# A nanobody against a Pseudomonadota transporter

The target, a transporter from Pseudomonadota or possibly one domain of it, has this sequence: MSTPETPPPAPPASKPTQPRNPLHGVTLEAMVVGLADYFGWDELGQQIPIRCFQIDPSVGSSLKFLRKTPWAREKVESLYLFMLRDQRRNAQD

The starting nanobody has this sequence: QVQLQESGGGLVQAGGSLRLSCAAAGRTLSDDDVGWFRQAPGKEREFVGTMNWRTGSTYYADSVKGRFIISRDNAKNTVYLQMNSLKPEDTAVYYCAAAILDYRKKDYEHYWGQGTQVTVSS

A model of the two together, with the target as the first chain:
């Protein structure tokens, strides 16, 4: 019987095999910075209510958790894609 | 160190309900993320839901949202998964997991239970 140490790795929103991936070239750090700037930590923690977003949040502390936690990275990536769509909708002159 | 032990699994008819428990020993949960994962035969383990122990805030996978509820009992150092409106697709081994910040190492340690089988028959 195997004893899993971590959840199975989740890929990013998609395997980057095409230049059309909206997350192509976007680092996890950039996503966390962008989400924190867009939502603020309070709203980000309401959207994804994990410890690193709700308790003494910072980019550095969040990266420590997210780099080890594939399911959470997937949720961050999904919210980041939502943010990009929302920014595009709101980015009129 | 924390040890996690799941219980409450079993056989249940589709549409039925079941409550899983995960008792934590060796450490009182406080500022930790604690949650549930599952693995069906031949599939990768998937996220089910998580709770920030301090705030009580929960977050669920889309496939179980509205049907599964995570709760806790602080006095028993225990997290629960109430599973309602069960479907055959929910059949899996369910694992409890905790992500705990080791403030001395300034890094997260992840702990897993041994799993409990849930089988949903039609």

The largely helical site includes target residues P49, I50, R51, Q54, I55, K64, F65, K68, W71 and K75, a mix of positive charges and hydrophobic surfaces. Each chain is numbered sequentially, without an antibody numbering scheme. All structures and binding effects here are computed, not measured. Each mutant is built from, and compared with, the best design so far, called the parent.

## CDR3 and the lysine-bearing helix

What does H to E at position 110 do? It is predicted to weaken binding greatly. The binder's H110 rests against target K68, so a negative charge might seem suitable, yet the mutant has no reliable modelled placement. The ring may matter more than charge pairing.

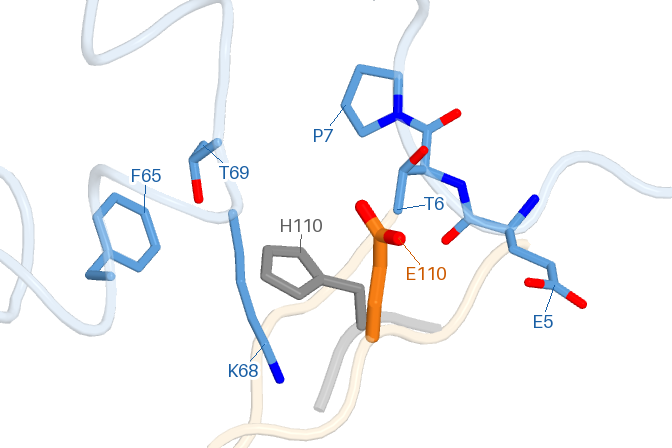
H to E at position 110 is overlaid on the parent's pose, with the old side chain gray, the new one orange and target residues, including F65, K68 and T69, blue. Each close-up shows one of several predicted models, with close polar atoms joined by dashes; the discussion ignores those that don't recur across predictions.

How does K to G at position 106 fare? This mutant is expected to be a much weaker binder. The binder's K106 hydrogen-bonds to target K64 through its backbone. Glycine keeps those atoms, but its flexibility may unsettle the loop, and no convincing complex emerges.

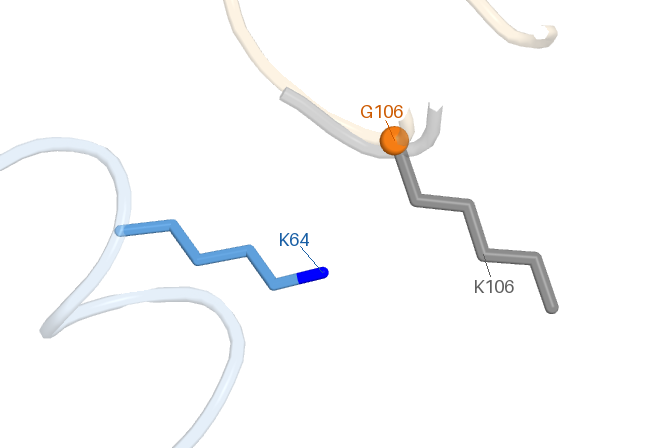
K to G at position 106 is overlaid on the parent's pose near target K64.

What about Y to A at position 108? The mutation is predicted to weaken binding severely. The binder's Y108 lies against target R51, K64 and F65, and hydrogen-bonds to R51 and, through its backbone, to K68. Alanine removes the ring and hydroxyl, leaving the binding arrangement uncertain.

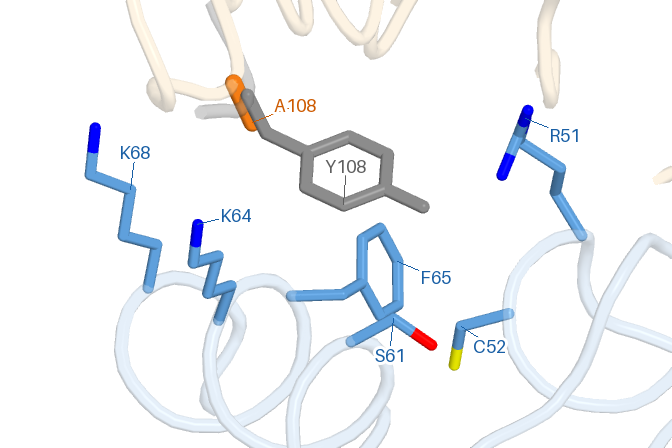
Y to A at position 108 is overlaid on the parent's pose among target R51, K64, F65 and K68.

## CDR1 and CDR2 around target R51 and Q54

What follows from D to Y at position 31? A far weaker binder is expected. The binder's D31 touches target I55 and makes a backbone hydrogen bond to R51. The mutant cannot be placed reliably, perhaps because tyrosine is too bulky or lacks a negative charge to complement the arginine.

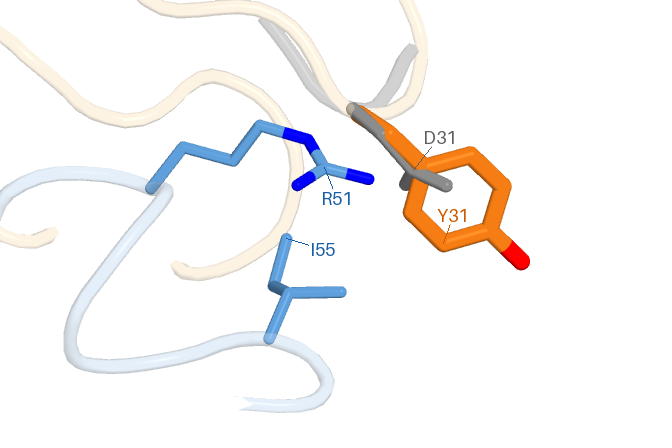
D to Y at position 31 is overlaid on the parent's pose beside target R51 and I55.

How does S to T at position 57 compare? It is predicted to weaken binding. Threonine keeps serine's hydrogen bond to target Q54 but loses its contact with P49, and the binder's N52 stops bonding to Q54. The extra methyl group may fit poorly. Binder D31 gains packing and a salt bridge with target R51, apparently without making up the difference.

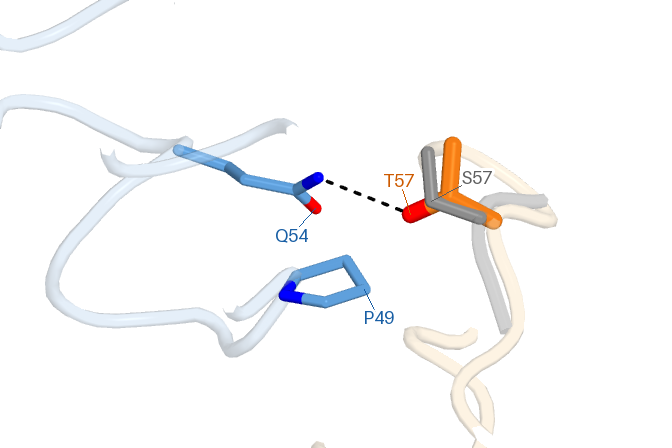
S to T at position 57 is shown with target P49 and Q54.

## Along the CDR3 loop

What happens with K to T at position 105? The mutant is expected to be a stronger binder and becomes the parent. The binder's K105 has no persistent target contact, and threonine only grazes target K64, while binder D31 gains a salt bridge to R51. Removing a positive charge near a positive surface may help, though the contacts alone do not settle the cause.

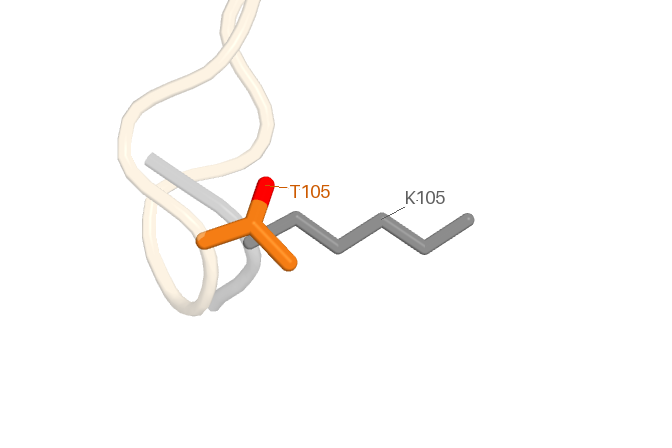
K to T at position 105 is shown with no target residue close enough to draw.

With T105 in place, what does K to G at position 106 do? It is again predicted to weaken binding sharply. The parent still has its backbone bond to target K64, while the mutant finds no dependable position, consistent with glycine loosening the loop.

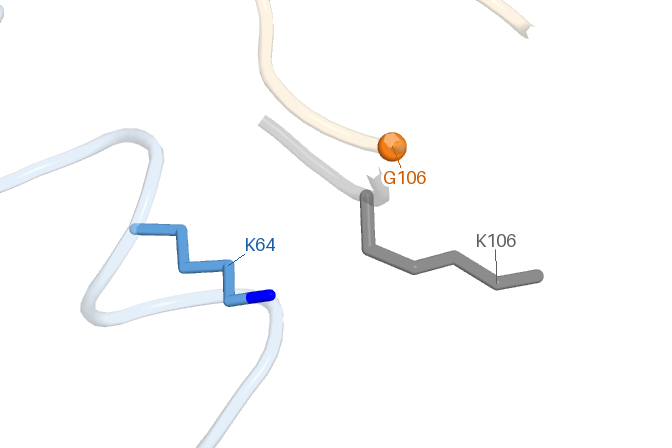
K to G at position 106 is overlaid on this parent's pose near target K64.

How about Y to F at position 108? The result is expected to be a much weaker binder. Phenylalanine retains the packing on target K64 and F65 and the backbone bond to K68, but loses both contacts with R51. Binder D31 also loses its salt bridge and Y59 leaves target W71, although binder F47 reaches K75. Since only a hydroxyl is removed, its bond to R51 probably helps organize the interface.

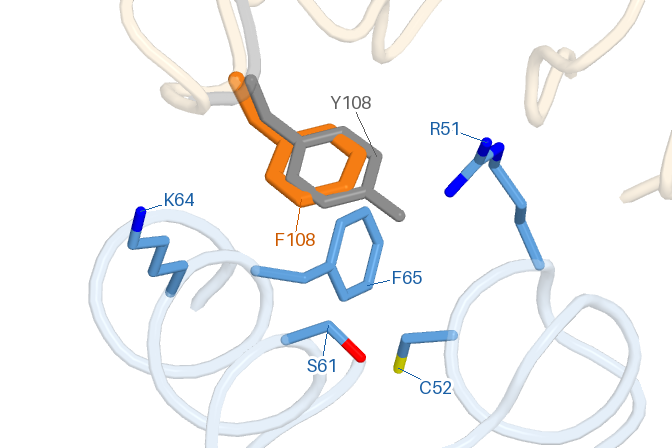
Y to F at position 108 is shown with target R51, K64 and F65.

## The pocket around target I50, R51 and F65

What comes of D to F at position 33? Binding is predicted to weaken drastically. The binder's D33 sits against target I50 and R51 and hydrogen-bonds to the R51 backbone. Phenylalanine's side chain cannot make that bond, and no trustworthy complex is found.

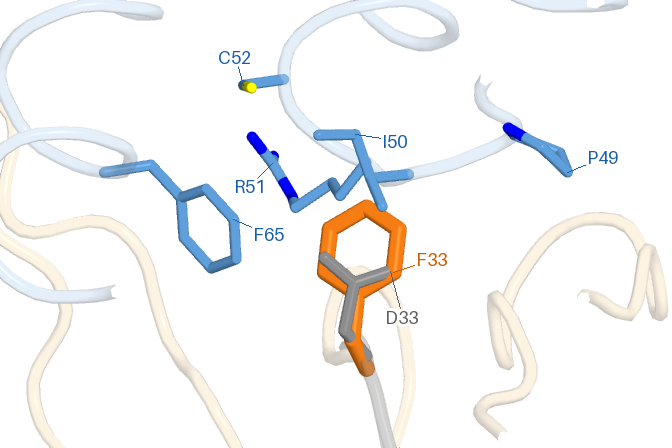
D to F at position 33 is overlaid on the parent's pose near target I50, R51 and F65.

And D to G at position 33? This too is expected to be a far weaker binder, with its placement unresolved. Glycine adds no bulk, so crowding cannot explain both results. The shared loss of aspartate's carboxylate, which suits the backbone of target R51, is the likelier reason.

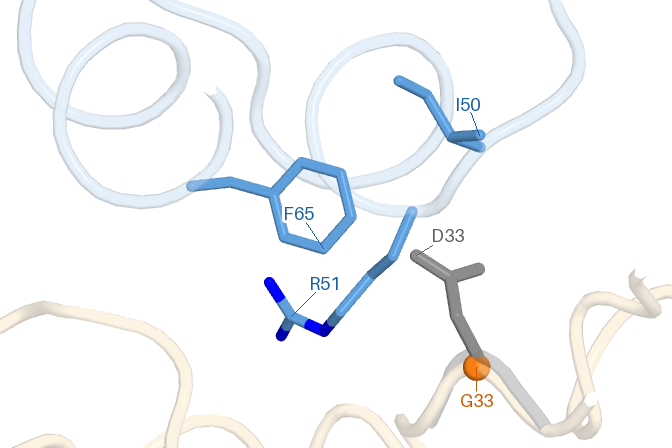
D to G at position 33 is overlaid on the parent's pose near target I50, R51 and F65.

Where does Y to R at position 108 lead? It is predicted to weaken binding greatly. Arginine trades the ring and hydroxyl for a positive charge between target R51 and K64, where repulsion is plausible, and no reliable arrangement results.

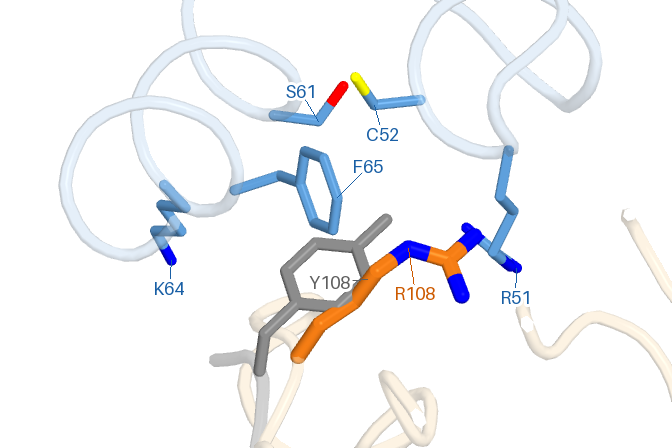
Y to R at position 108 is overlaid on the parent's pose among target R51, K64 and F65.

## CDR3 around target F65 and W71

What is the effect of A to F at position 99? This mutant is expected to be a much stronger binder and takes over as parent. Alanine touches only target F65, whereas phenylalanine reaches both F65 and W71, probably filling space between these aromatic residues. Binder F47 gains contact with target K75, and H110 gains a hydrogen bond to T69. The predicted improvement comes despite binder N52 losing its bond to target Q54, Y59 leaving W71, and Y108 no longer packing on R51.

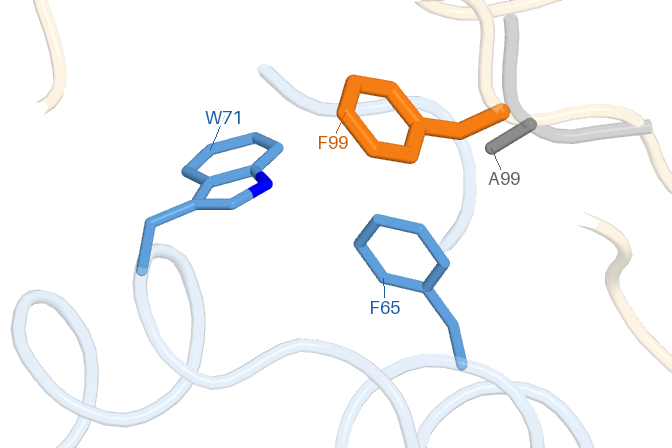
A to F at position 99 is shown with target F65 and W71.

With F99 present, how does Y to R at position 108 fare? Binding is once more predicted to weaken severely. The parent's tyrosine still hydrogen-bonds to target R51 and rests on K64 and F65. The mutant has no convincing placement, so the added ring at 99 does not appear to compensate.

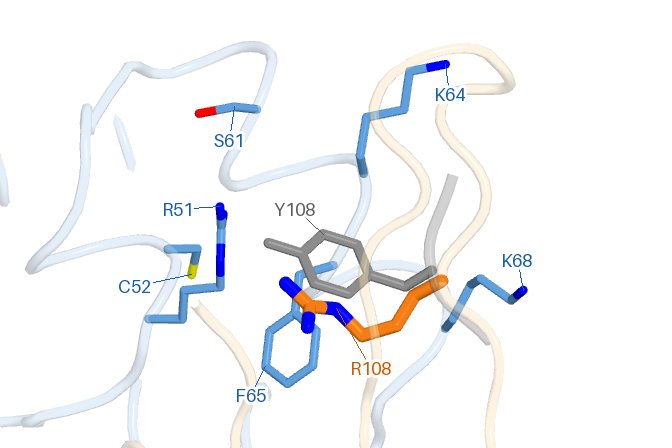
Y to R at position 108 is overlaid on this parent's pose among target R51, K64, F65 and K68.

What about Y to F at position 108 in this parent? A far weaker binder is expected, and this time even its position is uncertain. The parent manages without Y108 packing on target R51 but keeps their hydrogen bond, which again points to the hydroxyl.

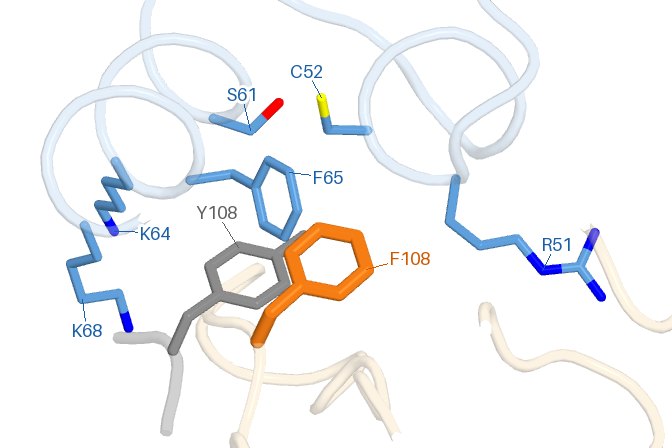
Y to F at position 108 is shown with target R51, K64, F65 and K68.

What does L to Q at position 101 change? It is predicted to leave binding about the same, so the parent stays. Glutamine touches target R51 as leucine does and adds a hydrogen bond to it. Binder D107 gains a salt bridge to target K64, but Y103 loses its bond to R51, so gains and losses may cancel.

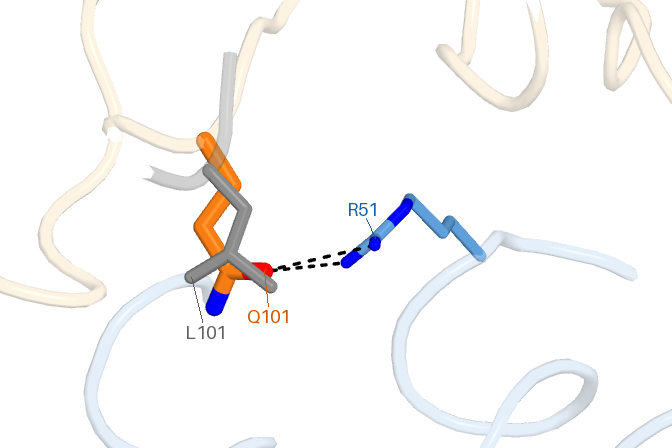
L to Q at position 101 is shown with target R51.

How does H to Y at position 110 turn out? It is predicted to weaken binding markedly, by a large margin. The binder's H110 now lies against target K68 and T69 and hydrogen-bonds to T69, whereas the mutant cannot be placed with assurance. Taken with the glutamate result, this suggests that histidine's size and bonding geometry matter, beyond simply having a ring.

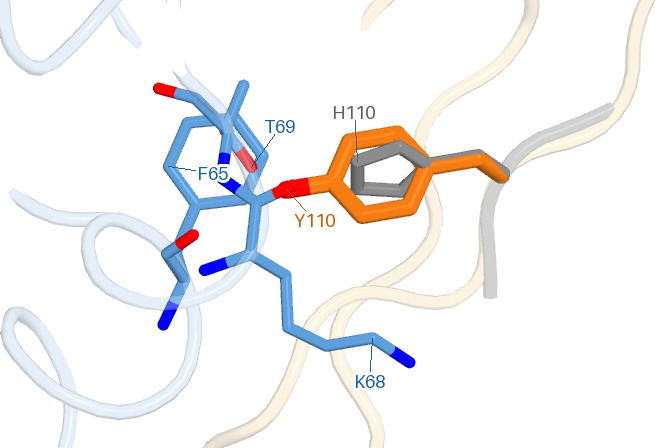
H to Y at position 110 is overlaid on the parent's pose near target F65, K68 and T69.

## The whole interface

The best design carries K to T at position 105 and A to F at position 99. It has a confidently modelled interface and is expected to be a much stronger binder than the starting nanobody.

Its sequence is: QVQLQESGGGLVQAGGSLRLSCAAAGRTLSDDDVGWFRQAPGKEREFVGTMNWRTGSTYYADSVKGRFIISRDNAKNTVYLQMNSLKPEDTAVYYCAAFILDYRTKDYEHYWGQGTQVTVSS

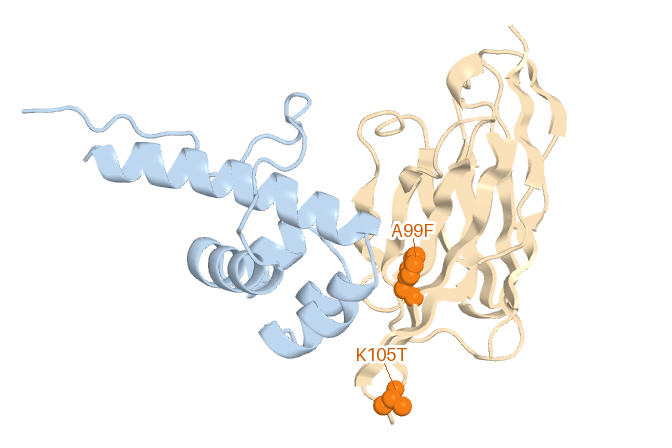
The final complex shows the target in pale blue, the binder in pale orange and the side chains that differ from the start as orange spheres.

The predictions favor a binder that covers target F65 and W71 with phenylalanine at 99, alongside the untested framework contacts of F37 and F47. Around target R51, they favor aspartates at binder positions 31 and 33 and tyrosine, with its hydroxyl, at 108, while 101 accepts leucine or glutamine. They also favor serine at 57 facing target P49 and Q54, histidine at 110 facing K68 and T69, and threonine over lysine at 105.

The predictions argue against glycine at 106, added bulk at 31 or 57, and every replacement tried at 33, 108 and 110. Even on this positively charged site, adding an acid or an extra hydrogen bond is not enough by itself to improve predicted binding.